The binder covered a mostly helical surface on a bacterial protein of the nuclear transport factor 2 family. Nonpolar side chains lay there among asparagines and a glutamine, with an arginine and an aspartate supplying charge and a strand contributing a phenylalanine. The binder itself was a helical minibinder of 64 residues.

Target sequence: MTESIIVRVVNQYMAAWNTADAGIRNGLLRDCWSERGNYIDPTVVLAGRDALAMHIAQVQSRRPGAKLEFMSGVDVHHNVVRFLWRLVRADGTAGETSIDFGEIGSDLKLTKIVGFFGAVPMLPK

Starting binder sequence: NKNKTYLERFIEDYAEYTKLKDQVEAKEGPEVLKKVEERLFEKFPNSSEFFKESGKYLKKVLGL

Predicted complex (target, then binder):
């Protein structure tokens, strides 16, 4: 299977969460995240690259030594992506597997990530 | 002794690529770097190994 620019962009995004070096993080985000891209998860709604960079730094400050780990490859169709990930804490414990959905813009950067944490809800009885 | 994860290797390749790119600019100037970057996109347009392969190419440009 031919690897795509979109998979590289997602890898840069995930790498931005996994480096403590602000210079490298900002370079990665400049390469992979649209200036006005939106990030949404259960805890925050962020508009723009600068807000995301600040949020990542804040999360790293609260969780020193934690890292994200892919739990799947990147599934791509058209200009949208999905992938599974988990948080691995400094003591080696892991959070629940989570899913991100993303959109790629015409500039071949992420314009949106929407994350859902943990197991999906059960069907209602 | 754990092996490095996929993302750890990716970050290392990116960091190495960034350093080498800066060295090419410092040694050869911004116009040569622009031409080198154009060649890199021609050689590795859709590769997940882009930064690893580009780093090897930049080392060759630098004579390393």

All structures here were predicted, and every verdict on binding was computed from them rather than measured.

At the start, the binder's first helix made most of the contacts, through Y6, L7, E8, F10, I11 and Y14, while F50 and F51 on its third helix lay against target R8. Each variant was made from the running best and compared with it. Swaps always refer to binder residues.

For the Y14→N variant, predicted binding was on par with the starting design's. The tyrosine had rested on target I24 and L28 and hydrogen-bonded to D31 and the G27 backbone. The shorter asparagine bonded to target Q12 instead, and the binder shifted. Its F51 lost contact, but its K21 formed a salt bridge with target D31 and its F41 met target I5, which may have offset the losses. The swap was not kept.

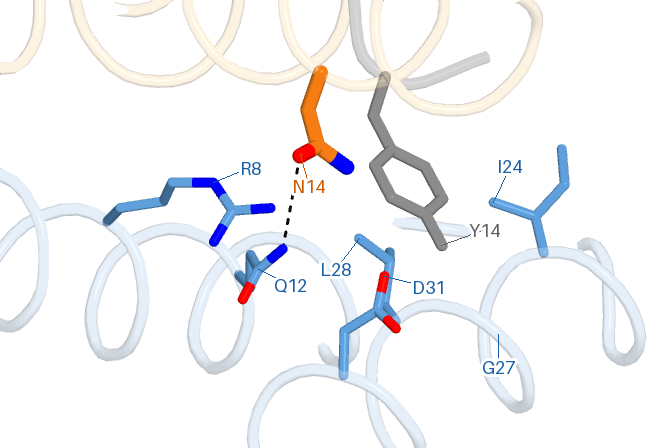
Y14→N beside target R8, Q12, I24, G27, L28 and D31, with the old side chain gray, the new one orange and target residues blue. Throughout, dashed lines are the polar contacts of just the one model drawn; the discussion ignores those that don't recur across predictions.

With L7→W and Y14→S together, predicted binding moved downward. L7 had sat against target M14 and F70, and Y14 against I24 and L28. The variant could not be placed reliably, so there were no new contacts to read, and neither swap could be blamed alone.

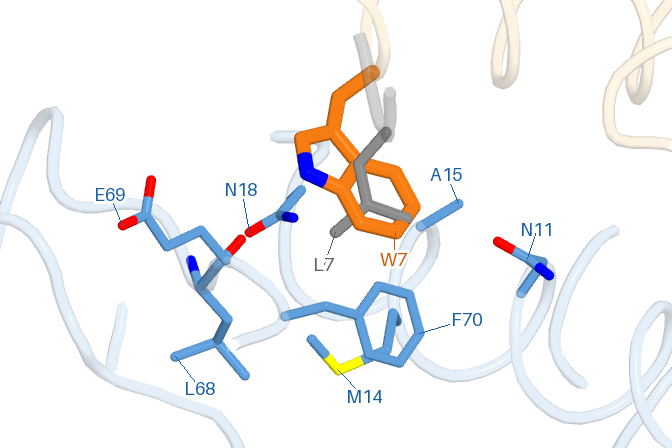
L7→W among target N11, M14, A15, N18 and F70.

Next came E8→R with Y14→I, and modelled binding was diminished. The first swap put a positive charge where the glutamate had paired with target K67, and the second removed the hydroxyl that reached target D31. Either could have hurt, but the pose was too uncertain to tell.

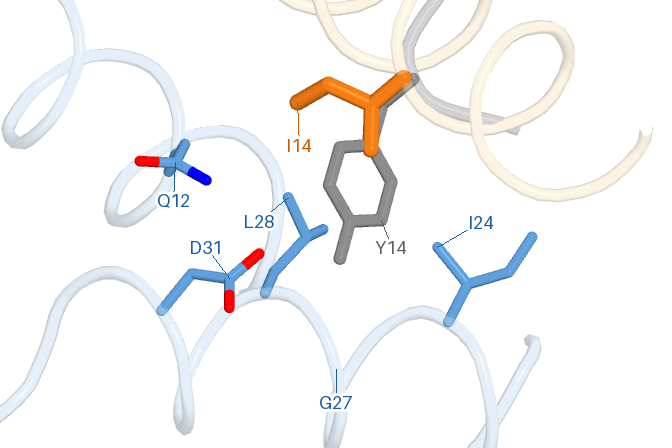
Y14→I, laid onto the earlier design's pose, near target Q12, I24, G27, L28 and D31.

The F41→E variant was expected to bind far more strongly than the running best. On the second helix, the phenylalanine had made no lasting contact with the target, whereas the glutamate formed a salt bridge with target R8. The likely benefit was a countercharge for an arginine already flanked by the binder's aromatic rings. This became the running best, and E41 was carried forward.

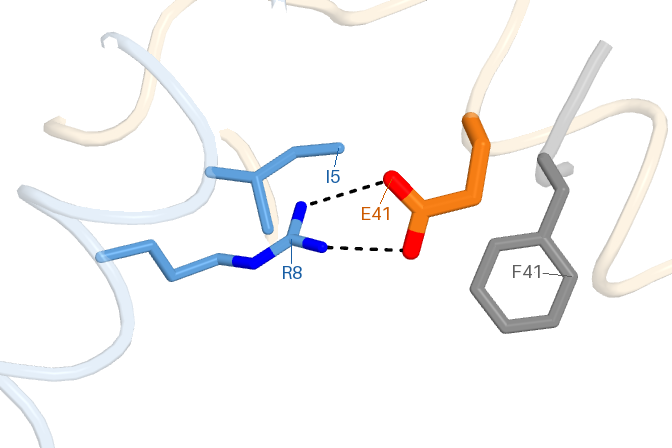
F41→E with target I5 and R8.

For L7→Y, the predicted direction was steeply downward. The tyrosine kept the leucine's contacts with target M14 and F70 and added A15 and N18, but binder Y6 lost its hold on target N11 and F70. The ring probably fitted this spot only by disturbing how the first helix sat.

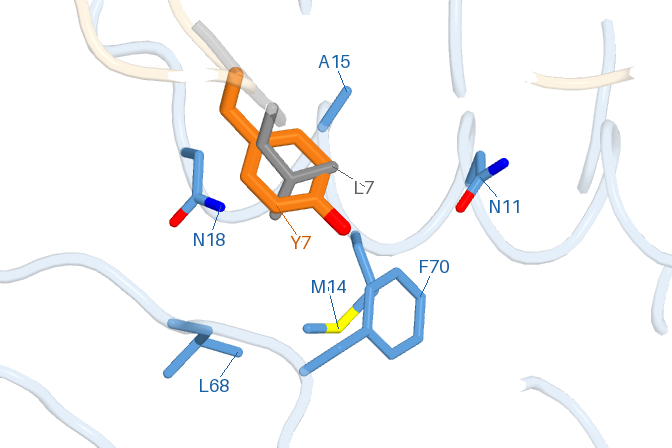
L7→Y among target N11, M14, A15, N18 and F70.

When L7→T and P45→H were examined together, computed binding was reduced. The small, polar threonine touched target A15 and N18 in place of M14 and F70. In the binder's loop, P45 had lain against target M1 and made a backbone hydrogen bond to S4, while the histidine met only target I5. Both sites gave up their old partners, so the cost could not be apportioned.

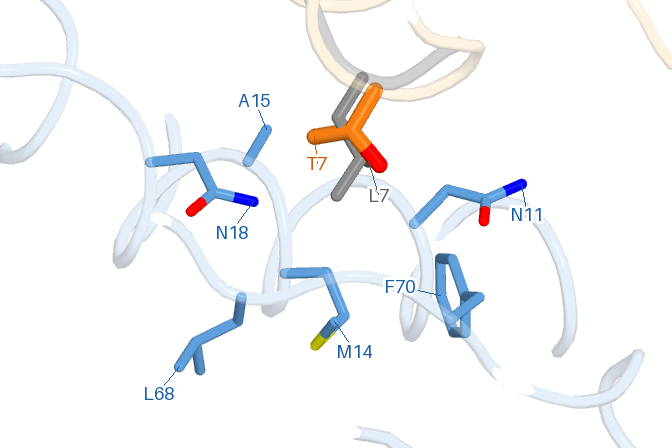
L7→T with target M14, A15, N18 and F70.

For F51→Y, binding was expected to be weaker than the running best's. The phenylalanine had leaned on target R8 and Q12. The tyrosine stayed against R8 but exchanged the packing on Q12 for a hydrogen bond. That was apparently a poor trade, as it can be when polar groups must shed water to pair up.

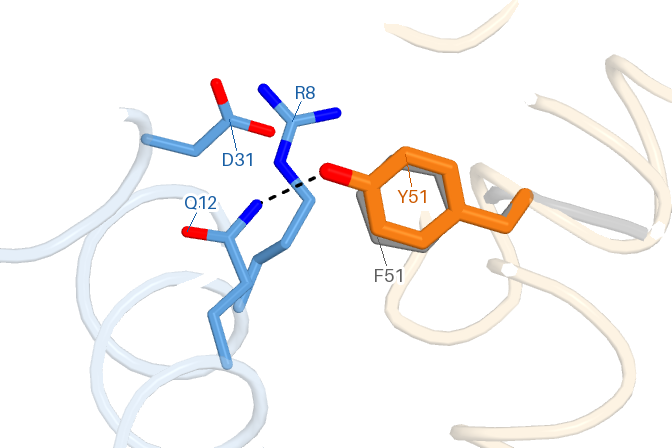
F51→Y beside target R8, Q12 and D31.

L7→I sent predicted binding down. Isoleucine still reached target M14 and F70 and also touched A15 and N18, so lost contacts did not explain the result. Its branch close to the backbone may have suited this helical position less well.

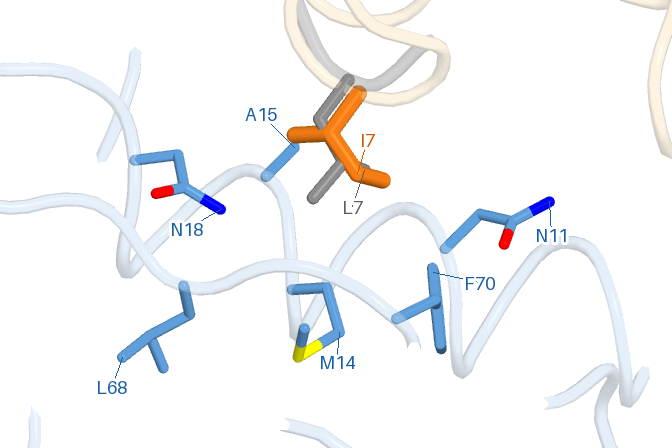
L7→I among target M14, A15, N18 and F70.

Y14→P was tried with F50→G, and modelled binding was greatly diminished. The rings that had met target I24 and L28 at one site and R8 at the other were gone, and no dependable pose emerged. Proline and glycine both tend to destabilize helices, so the binder's fold may have suffered too.

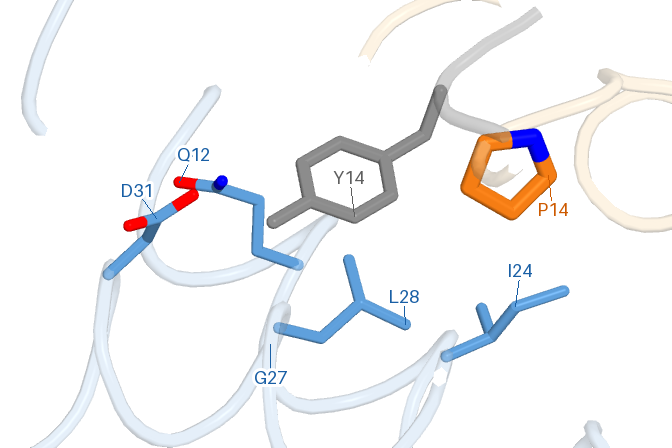
Y14→P, superimposed on the earlier design's pose, near target I24, G27, L28 and D31.

The Y6→D variant was expected to bind about as well as the running best. The tyrosine had hydrogen-bonded to target N11 and lain against N11 and F70, while the aspartate found no steady partner. Those contacts therefore seemed to be worth little. With nothing gained, Y6 stayed.

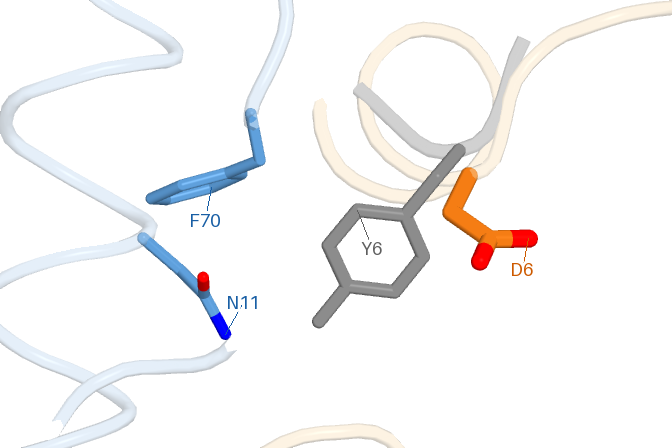
Y6→D with target N11 and F70.

With Y14→I and F50→D, predicted binding fell sharply. Isoleucine could not supply the tyrosine's hydrogen bonds to target D31 and the backbone of G27 and L28, and aspartate removed a ring from beside target R8. Without a trustworthy pose, there was no telling whether the new acid could pair with that arginine.

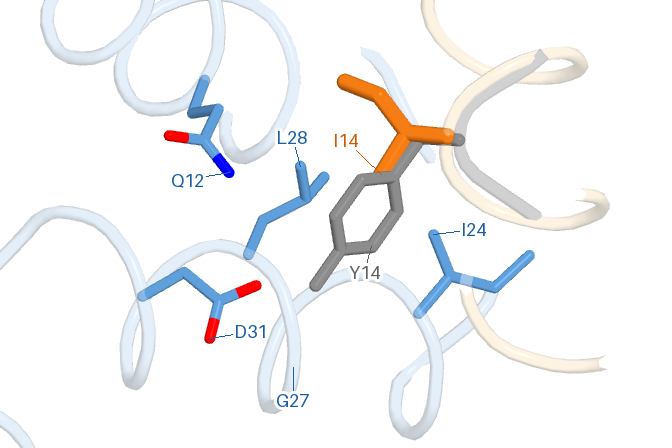
Y14→I, overlaid on the earlier design's pose, beside target Q12, I24, G27, L28 and D31.

Y6→L and Y14→M were examined as a pair, and computed binding was much reduced. The leucine made no stable contact. The methionine kept target L28 but lost the tyrosine's hydrogen bonds and settled against target N11, Q12 and A15. The binder moved, bringing its T18 and K21 to target D31 and pulling its L7 off target M14 and F70. Unlike the shift seen with Y14→N, this one evidently did not make up for what was lost.

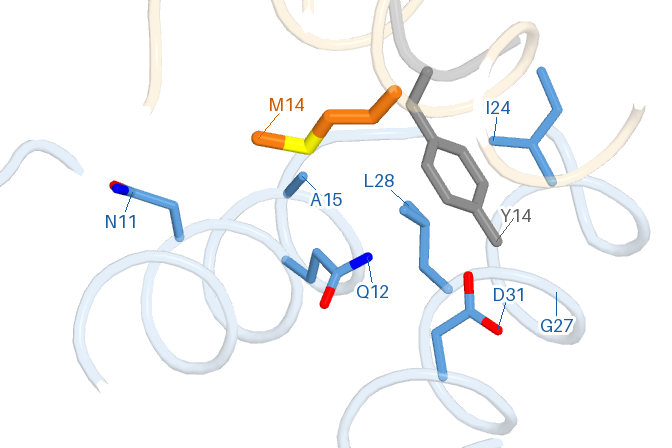
Y14→M among target N11, Q12, A15, I24, L28 and D31.

For the variant with L7→M and P45→G, binding was expected to be stronger than the running best's. Methionine kept target M14 and exchanged F70 for N11 and A15, and binder Y6 also left target F70. The glycine only grazed target S4, I5 and R8, giving up the proline's firmer contacts. A flexible, unbranched side chain may have fitted the target helix better, or a looser loop may have helped the binder settle. Both swaps were carried forward in the new running best.

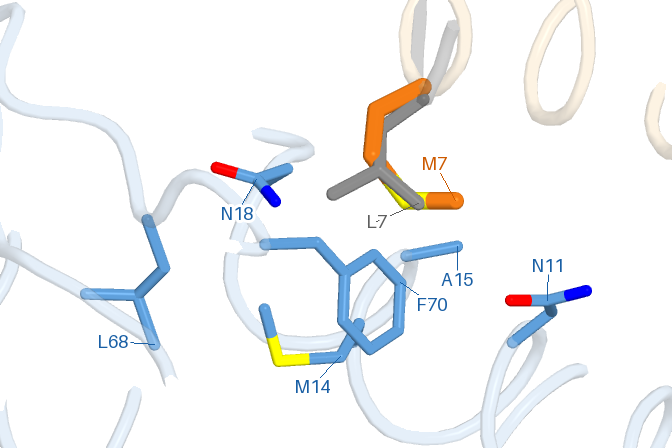
L7→M with target N11, M14, A15, N18 and F70.

For E31→K with F51→Y, the predicted direction was far downward. Binder position 31, on the second helix, had no steady target contact with either side chain. Y51 hydrogen-bonded to target Q12 but no longer lay against R8 or Q12, and binder Y14 lost its packing on target G27. The earlier result made Y51 a suspect, though the charge reversal may have added to the cost.

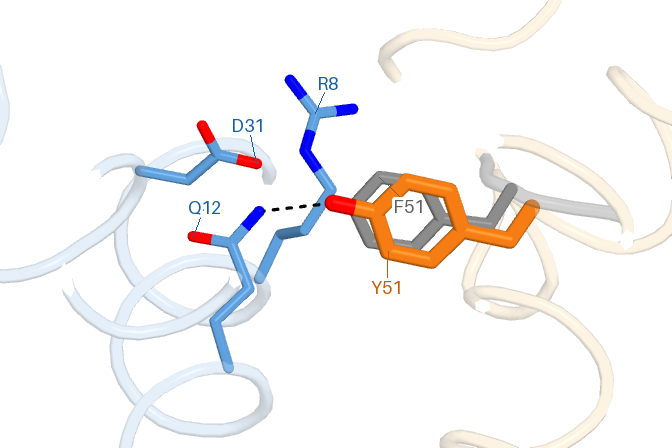
F51→Y near target R8, Q12 and D31.

M7→Y was tested alone, and modelled binding was greatly weakened. The tyrosine kept target M14 and A15, added N18 and F70, and hydrogen-bonded to N11. Along the same helix, however, binder Y6, I11 and Y14 lost their packing against target N11, N18 and I24, respectively. Again a ring here seemed to gain contacts at its neighbours' expense.

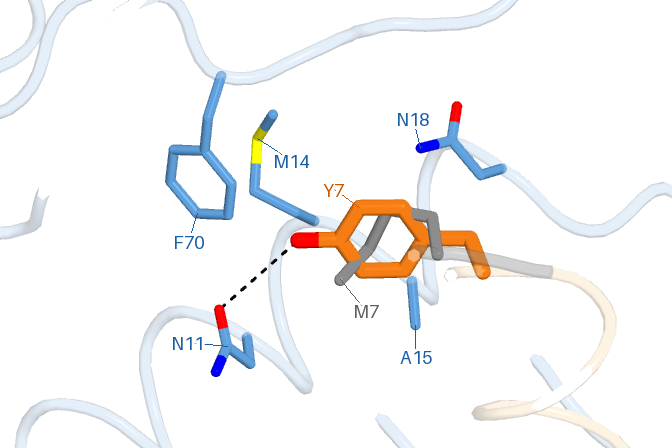
M7→Y among target N11, M14, A15, N18 and F70.

The variant with R39→E and F51→H was expected to bind more strongly than the running best. Histidine preserved the phenylalanine's contacts with target R8 and Q12 and added a hydrogen bond to Q12. Binder position 39, on the second helix, had no steady target partner before or after, though a change of charge can act at a distance. The histidine offered the more visible explanation, but neither swap was tested alone. Both entered the running best.

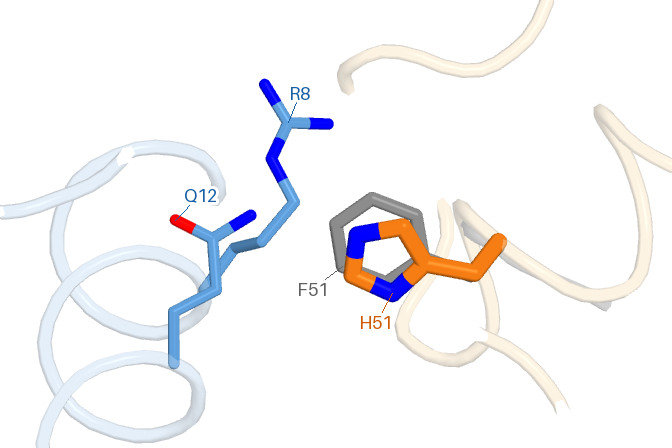
F51→H with target R8 and Q12.

H51→Y took predicted binding steeply down. The hydrogen bond to target Q12 survived, but the packing against R8 and Q12 did not, and binder Y14 no longer rested on target D31. Tyrosine was probably too long to bond to the glutamine and lie against it at once.

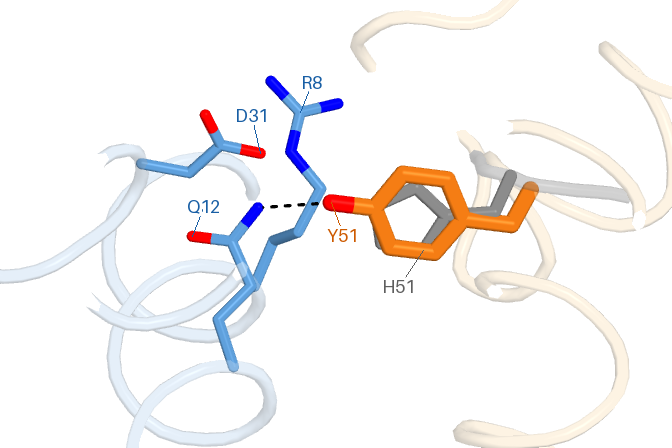
H51→Y beside target R8, Q12 and D31.

The best design overall carried L7→M, R39→E, F41→E, P45→G and F51→H. Its interface was modelled with confidence, and its predicted binding was far stronger than the starting design's.

Final binder sequence: NKNKTYMERFIEDYAEYTKLKDQVEAKEGPEVLKKVEEELEEKFGNSSEFHKESGKYLKKVLGL

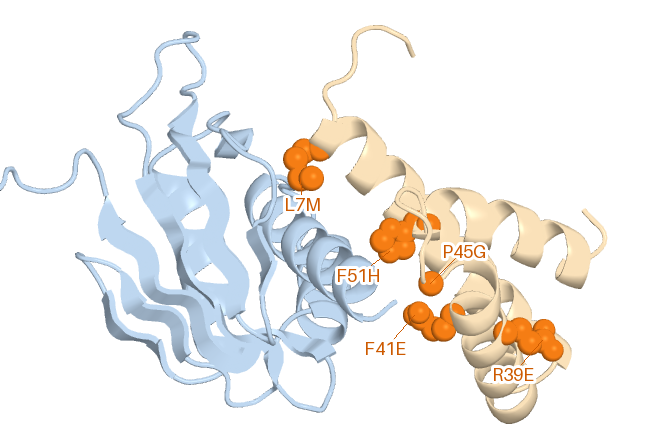
The whole final complex, with the target pale blue, the binder pale orange and the side chains that differ from the start as orange spheres.

Taken together, the predictions favored an acid at binder position 41 to pair with target R8, the only gain traced to a single swap. Beside that arginine the best design kept binder F50, and at position 51 the models preferred a compact ring, histidine or phenylalanine, that lay against both target R8 and Q12. At binder position 7 they favored methionine or leucine against target M14. Binder F10 and I11 covered the surface around target A15 but were never varied, and binder Y6 appeared dispensable. Tyrosine suited binder position 14, offering a ring to target I24 and L28 and a hydroxyl to D31 and the nearby backbone, although asparagine held level in a shifted pose.

The predictions argued against tyrosine at binder position 51 and against aromatic or beta-branched side chains at position 7, even where these added a hydrogen bond or touched more of the target. They also disfavored every variant that gave up binder Y14 alongside another swap.